Varying a minibinder against BolA

The binder covers a patch of BolA, a cell division protein from Francisellaceae, where an exposed strand edge runs beside a helix. Hydrophobic side chains lie between the two, and lysines and histidines ring the patch. The structures and binding effects described here all come from computation, and none has been tested in the lab.

Target sequence: MDSTTVADQIKTQILSKVEPQAIIEVIDETHKHVKHKSYTQGKYYFVLNINSQKLSTITKIQSHKQIFKAVEDLMPYIHALSIKIKPE

Starting binder, 94 residues: GFEEAEDAIDFADENGLLPDGISKEYVLENMLLIMPAEIEPDPKTGEEAESYFIFDKNDPEKVLVIDAFEETGLVRVYLYDDGKTHEESEAKYQ

Predicted complex (target, then binder):
Amino acid sequence: MDSTTVADQIKTQILSKVEPQAIIEVIDETHKHVKHKSYTQGKYYFVLNINSQKLSTITKIQSHKQIFKAVEDLMPYIHALSIKIKPE
Amino acid sequence: GFEEAEDAIDFADENGLLPDGISKEYVLENMLLIMPAEIEPDPKTGEEAESYFIFDKNDPEKVLVIDAFEETGLVRVYLYDDGKTHEESEAKYQ
């Protein structure tokens, strides 16, 4: 599955399972990591920029847990995530 | 901090910081790695840390946390479950 398709599915799963009012940007940063020893083709590095009042009012561990549960089926295609959450 | 989440896992493994039942191979095969997006202060000490959250598909209610402290080079590893920390270990990054 290509990175664009994975990114779209990440966004869809978070909107459907976590916060339908969120504004989500999923950025593929895999190109910044291709020279690292752990790089694996077909697994991607994503940055998630999320604007959500709901997710900003709970703890960071709880927001990240909800996101993890939403995208856990996509784990075969995800090398790592970086998650930024803002209230607006 | 570490360049990649796997570097944090390598350090934890090399220093015996991983909890019993969680090998490096288990982490890499079964868990999702979340890199720190920003530096946050430790609520107990005020020291700034980069926190890696590592979630297990087979035990979704627990999170393995790796805190890398910028000023001291301290690395602390613990399990967080339901508001409680346990199985905490630490080593200095030199």

The binder's first strand pairs with the target's backbone at L81, its second strand rests against the target helix around H64, and its acidic first helix reaches the target's H33, H36 and K37. Each variant is built on the current lead, initially the starting design, and compared with it.

The first variant combines E4T and Y80D, and predicted affinity is about the same. In the binder's first helix, threonine gives up glutamate's hydrogen bond to the target's H33 and makes one to H36. On the fourth strand, aspartate touches the target's I61 as tyrosine did. The lead stays as it is.

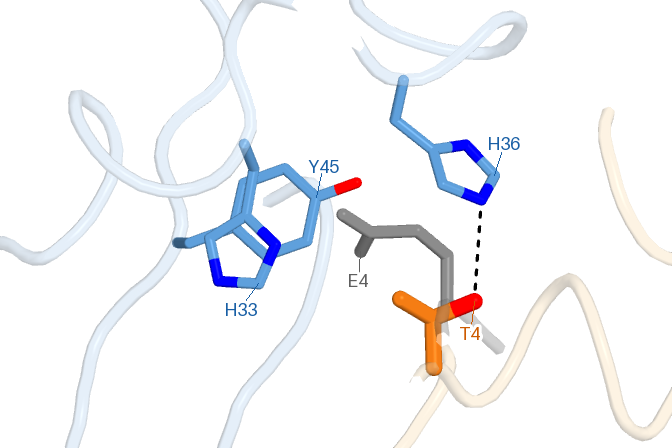
E4T near the target's H33, H36 and Y45, with the old side chain gray, the new one orange and target residues blue. In every panel, a dashed line is a polar contact in that particular model; a bond that most other predictions lack is treated as absent in the text.

E4D alone leaves the modelled interface essentially unchanged, and is not kept. The shorter acid still hydrogen bonds to the target's H33 and leans on H36, so side-chain length seems to matter little here.

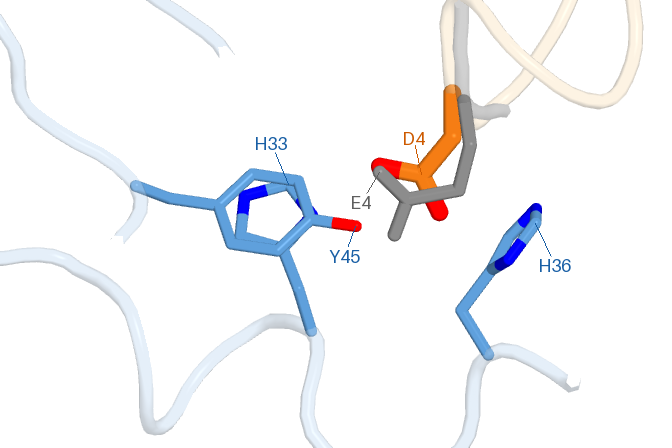
E4D near the target's H33, H36 and Y45.

With E4R and F55H, predicted affinity is lower. Arginine loses the bond to the target's H33 and only grazes H36. On the second strand, histidine hydrogen bonds to the target's H64 but lacks phenylalanine's contact with K65. The binder also shifts, and its D10 loses a salt bridge to the target's K37. Either substitution could be responsible.

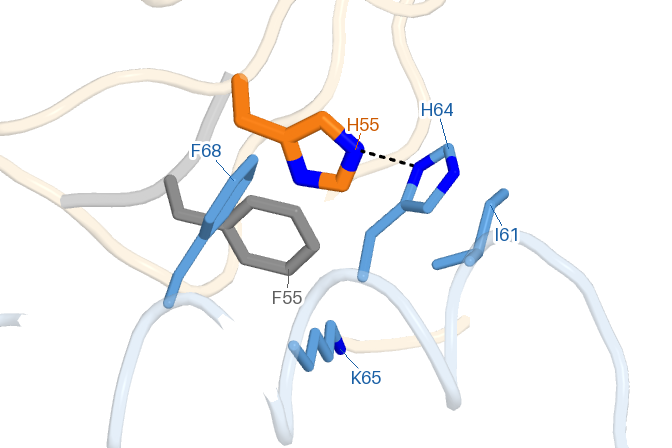
F55H among the target's I61, H64, K65 and F68.

A variant carrying A37K and E40K is expected to be a weaker binder. In the loop after the first strand, alanine touched the target's K84 and glutamate formed a salt bridge with its K60. Neither new lysine finds a lasting partner, plausibly because this surface is already positive.

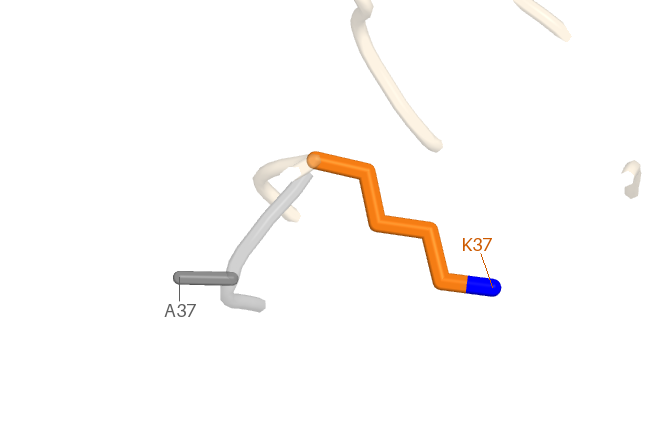
A37K, with the old binder laid onto the new pose and no target residue close enough to draw.

Together, A37G and F55Y are expected to reduce affinity. Glycine lacks the methyl group that alanine offered the target's K84. Tyrosine gains a hydrogen bond to the target's H64 but loses contact with F68, and nearby hydrophobic contacts slip too. Both polar rings tried at position 55 bond to H64 in variants that fare worse, though neither is tested alone.

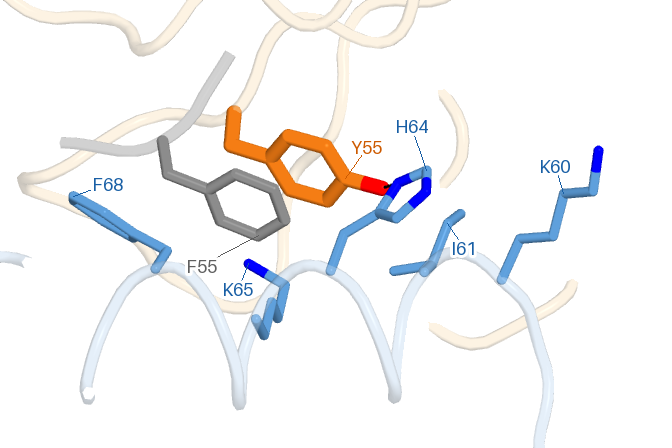
F55Y among the target's K60, I61, H64, K65 and F68.

The loop substitutions K57I and E61W give a binder predicted to bind more weakly. Isoleucine preserves lysine's contact with the target's M75. Tryptophan, however, forfeits glutamate's salt bridges to the target's K65 and K69 and a backbone hydrogen bond to K65, making it the likelier cause.

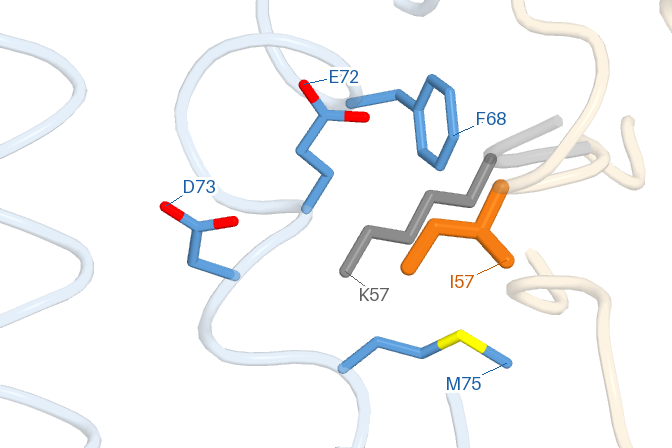
K57I near the target's F68, E72, D73 and M75.

With E38D, predicted affinity is higher. Glutamate in this loop only brushed the target's K60, whereas the aspartate residue makes a backbone hydrogen bond to it and touches K84. The charge is the same, so the shorter side chain may simply let the loop settle better between the lysines. This variant becomes the current lead.

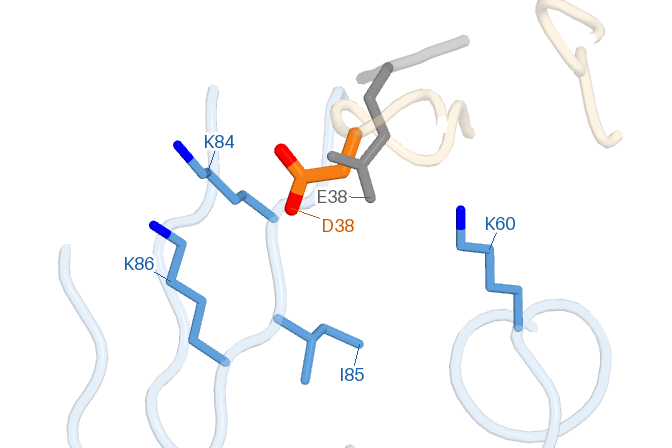
E38D near the target's K60, K84, I85 and K86.

L32F plus E40R is expected to reduce affinity sharply. Leucine on the first strand nestled against the target's F68, M75 and I78, and phenylalanine loses that seat, perhaps because its rigid ring fits poorly. Arginine at 40 gives up what was by now only a faint contact with the target's K60, and brings a like charge. The two effects cannot be separated.

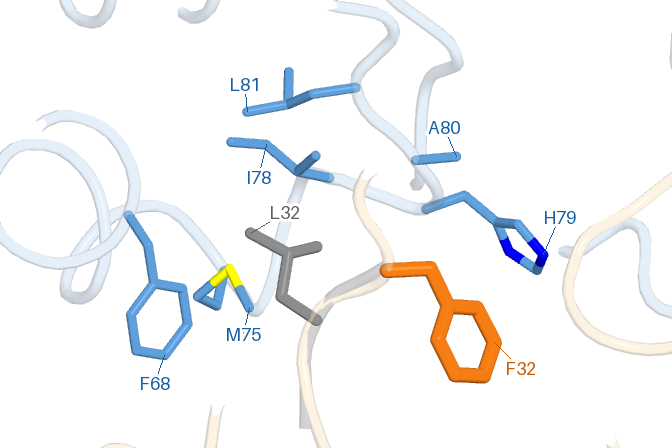
L32F near the target's F68, M75, I78, H79, A80 and L81.

M35P is expected to be a far weaker binder. Methionine's backbone paired with the target's L81 and I83 while its side chain lay against S82. With proline, the binder can no longer be placed reliably on the target. Proline has no amide hydrogen to donate and bends strands, so it probably breaks the pairing.

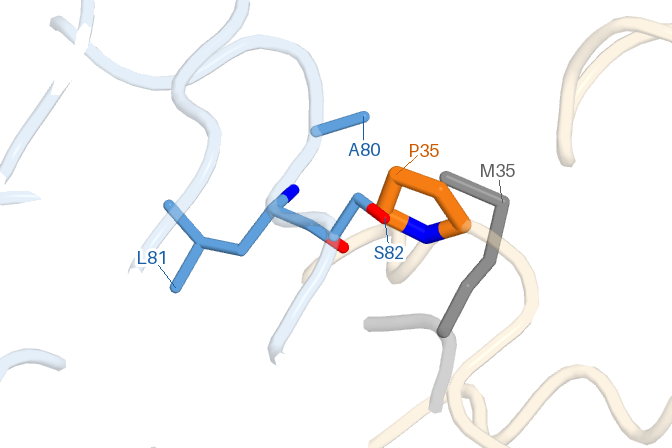
M35P laid onto the earlier design's pose, beside the target's A80, L81 and S82.

E4R, this time alone, lowers predicted affinity. Arginine still touches the target's H36 but loses the hydrogen bond to H33, and the salt bridge from the binder's D10 to the target's K37 disappears again. Since aspartate and threonine were tolerated, a long positive side chain near the target's lysines looks like the problem.

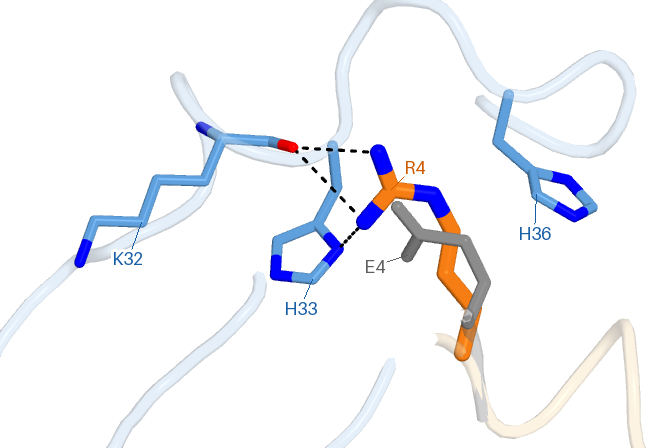
E4R near the target's K32, H33 and H36.

With L28K and Y80D, the modelled interface improves. Position 28, in the binder's second helix, makes no lasting contact with the target as either residue, and position 80 touches the target's I61 before and after. The contacts do not explain the gain, and neither substitution is tested alone. Both pass into the current lead.

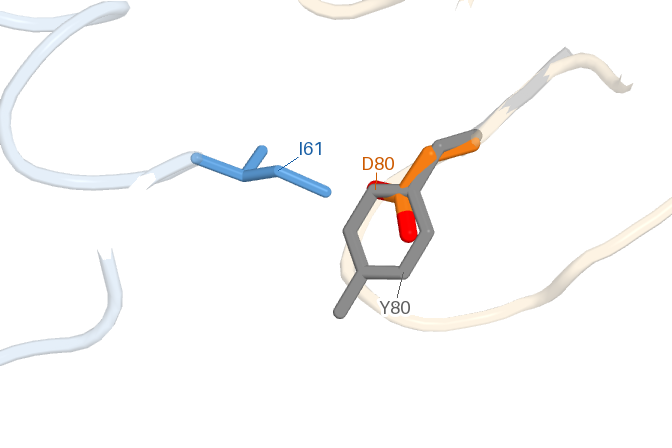
Y80D beside the target's I61.

I34N is predicted to bind much more weakly. Isoleucine on the first strand filled the space between the target's H64, F68, L81 and I83. Asparagine still touches H64 and F68 and hydrogen bonds to the backbone of L81, but loses the hydrophobic contacts with L81 and I83. The binder's M35 also unpairs from the target's I83. A polar amide seems a poor filling for this pocket.

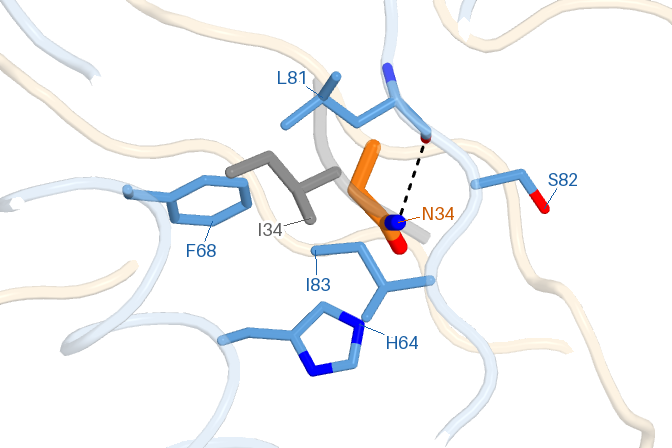
I34N among the target's H64, F68, L81, S82 and I83.

With P36R, the modelled interface deteriorates badly. Proline, at the end of the first strand, rested against the target's K60 and H64, and arginine keeps only K60. Putting a positive charge beside that lysine and freeing a constrained backbone could both contribute.

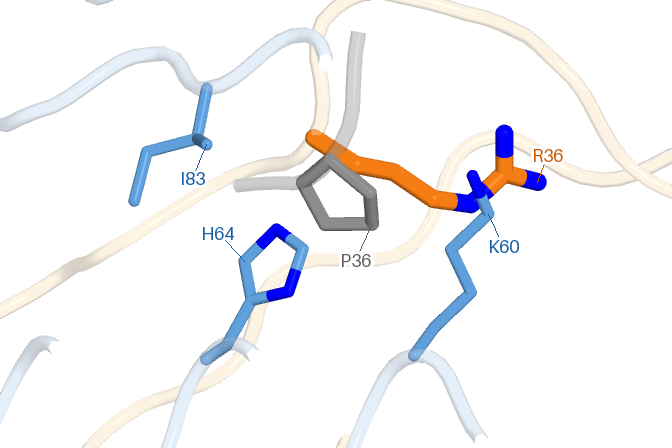
P36R near the target's K60, H64 and I83.

E61K is expected to reduce affinity. The backbone hydrogen bond to the target's K65 survives, but the salt bridges to K65 and K69 are gone. Tryptophan lost them too, which suggests that the negative charge is what this loop position supplies.

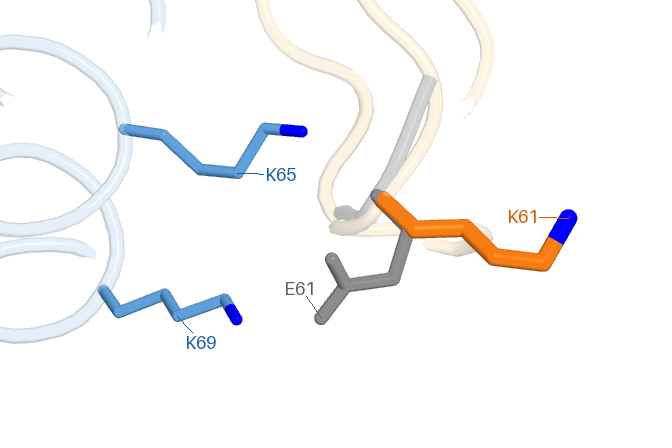
E61K facing the target's K65 and K69.

Combining I34N and P36R makes predicted affinity far lower. Position 34 loses its hydrophobic contacts, and position 36 no longer rests on the target's K60 and H64. Both now pair through their backbones with the target strand, while the binder's M35 and A37 lose their bonds to the target's I83. The strand appears to have slipped out of register.

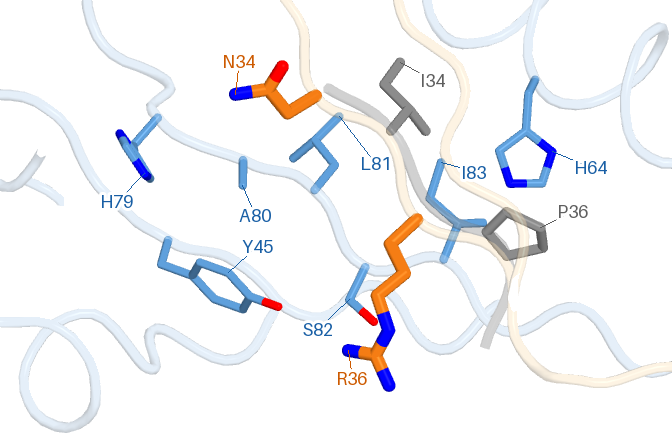
I34N and P36R near the target's H64, A80, L81, S82 and I83.

The N58K variant is predicted to bind more weakly. Neither residue at this loop position holds on to the target, and the binder's neighboring K57 even gains a salt bridge to the target's D73. The contacts leave this result unexplained.

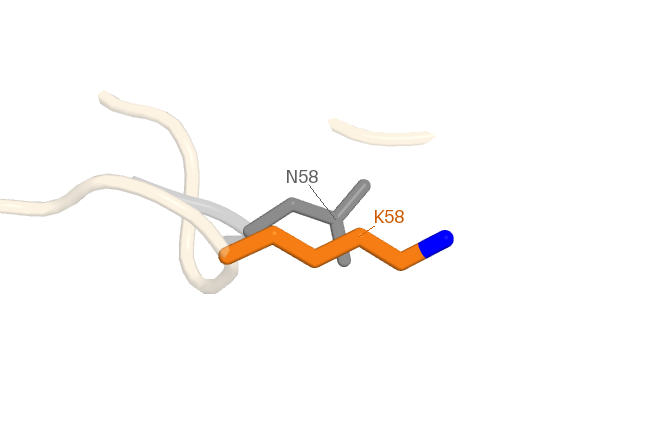
N58K, with no target residue close enough to draw.

With E4D and I34N, the binder is expected to be much weaker. Position 4, now out of contact in the lead, gains a hydrogen bond to the target's H36. Asparagine at 34 again bonds to the backbone of the target's L81, but its side chain otherwise touches only F68. E4D alone was neutral earlier and I34N alone was very costly, so the asparagine is the probable cause.

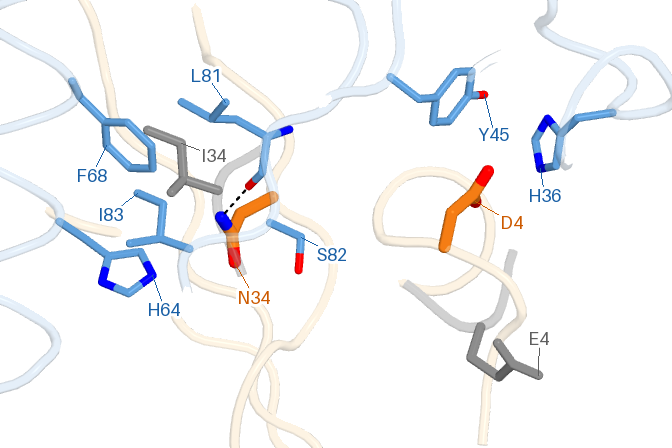
I34N and E4D near the target's H36, Y45, H64, F68, L81 and I83.

The best design overall carries L28K, E38D and Y80D. It is predicted to bind far more tightly than the starting design, and its interface is modelled with confidence.

Final binder: GFEEAEDAIDFADENGLLPDGISKEYVKENMLLIMPADIEPDPKTGEEAESYFIFDKNDPEKVLVIDAFEETGLVRVYLDDDGKTHEESEAKYQ

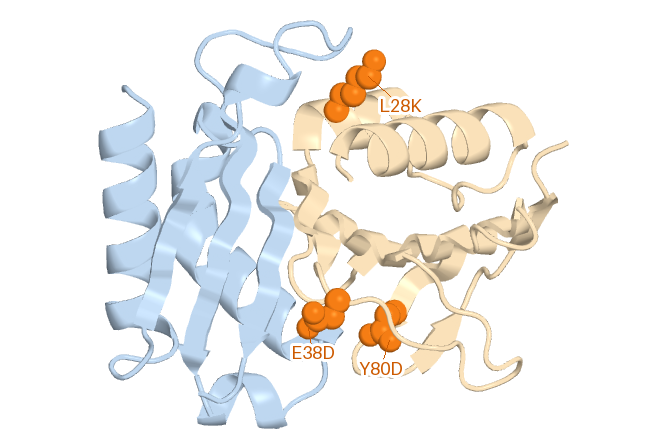
The final complex, with the target pale blue, the binder pale orange and side chains that differ from the start as orange spheres.

Against this target, the predictions favor a binder strand whose positions 33, 35 and 37 pair with the backbone of the target's L81 and I83. They favor aliphatic side chains at binder positions 32 and 34, facing the target's F68, M75, I78, L81 and I83, and proline at 36 against its K60 and H64. Phenylalanines at 53 and 55 cover the target helix, although 53 is never varied.

Around that core, the predictions favor acids facing the target's lysines: binder D38 and E40 by K60, E61 by K65 and K69, and D10 by K37. Position 4 accepts an acid or threonine. They disfavor proline at 35, a polar residue at 34, and positive charge at 4, 36 or 61. On the weaker evidence of paired substitutions, they also disfavor an aromatic ring at 32, a polar ring at 55, anything tried in place of alanine at 37, and positive charge at 40.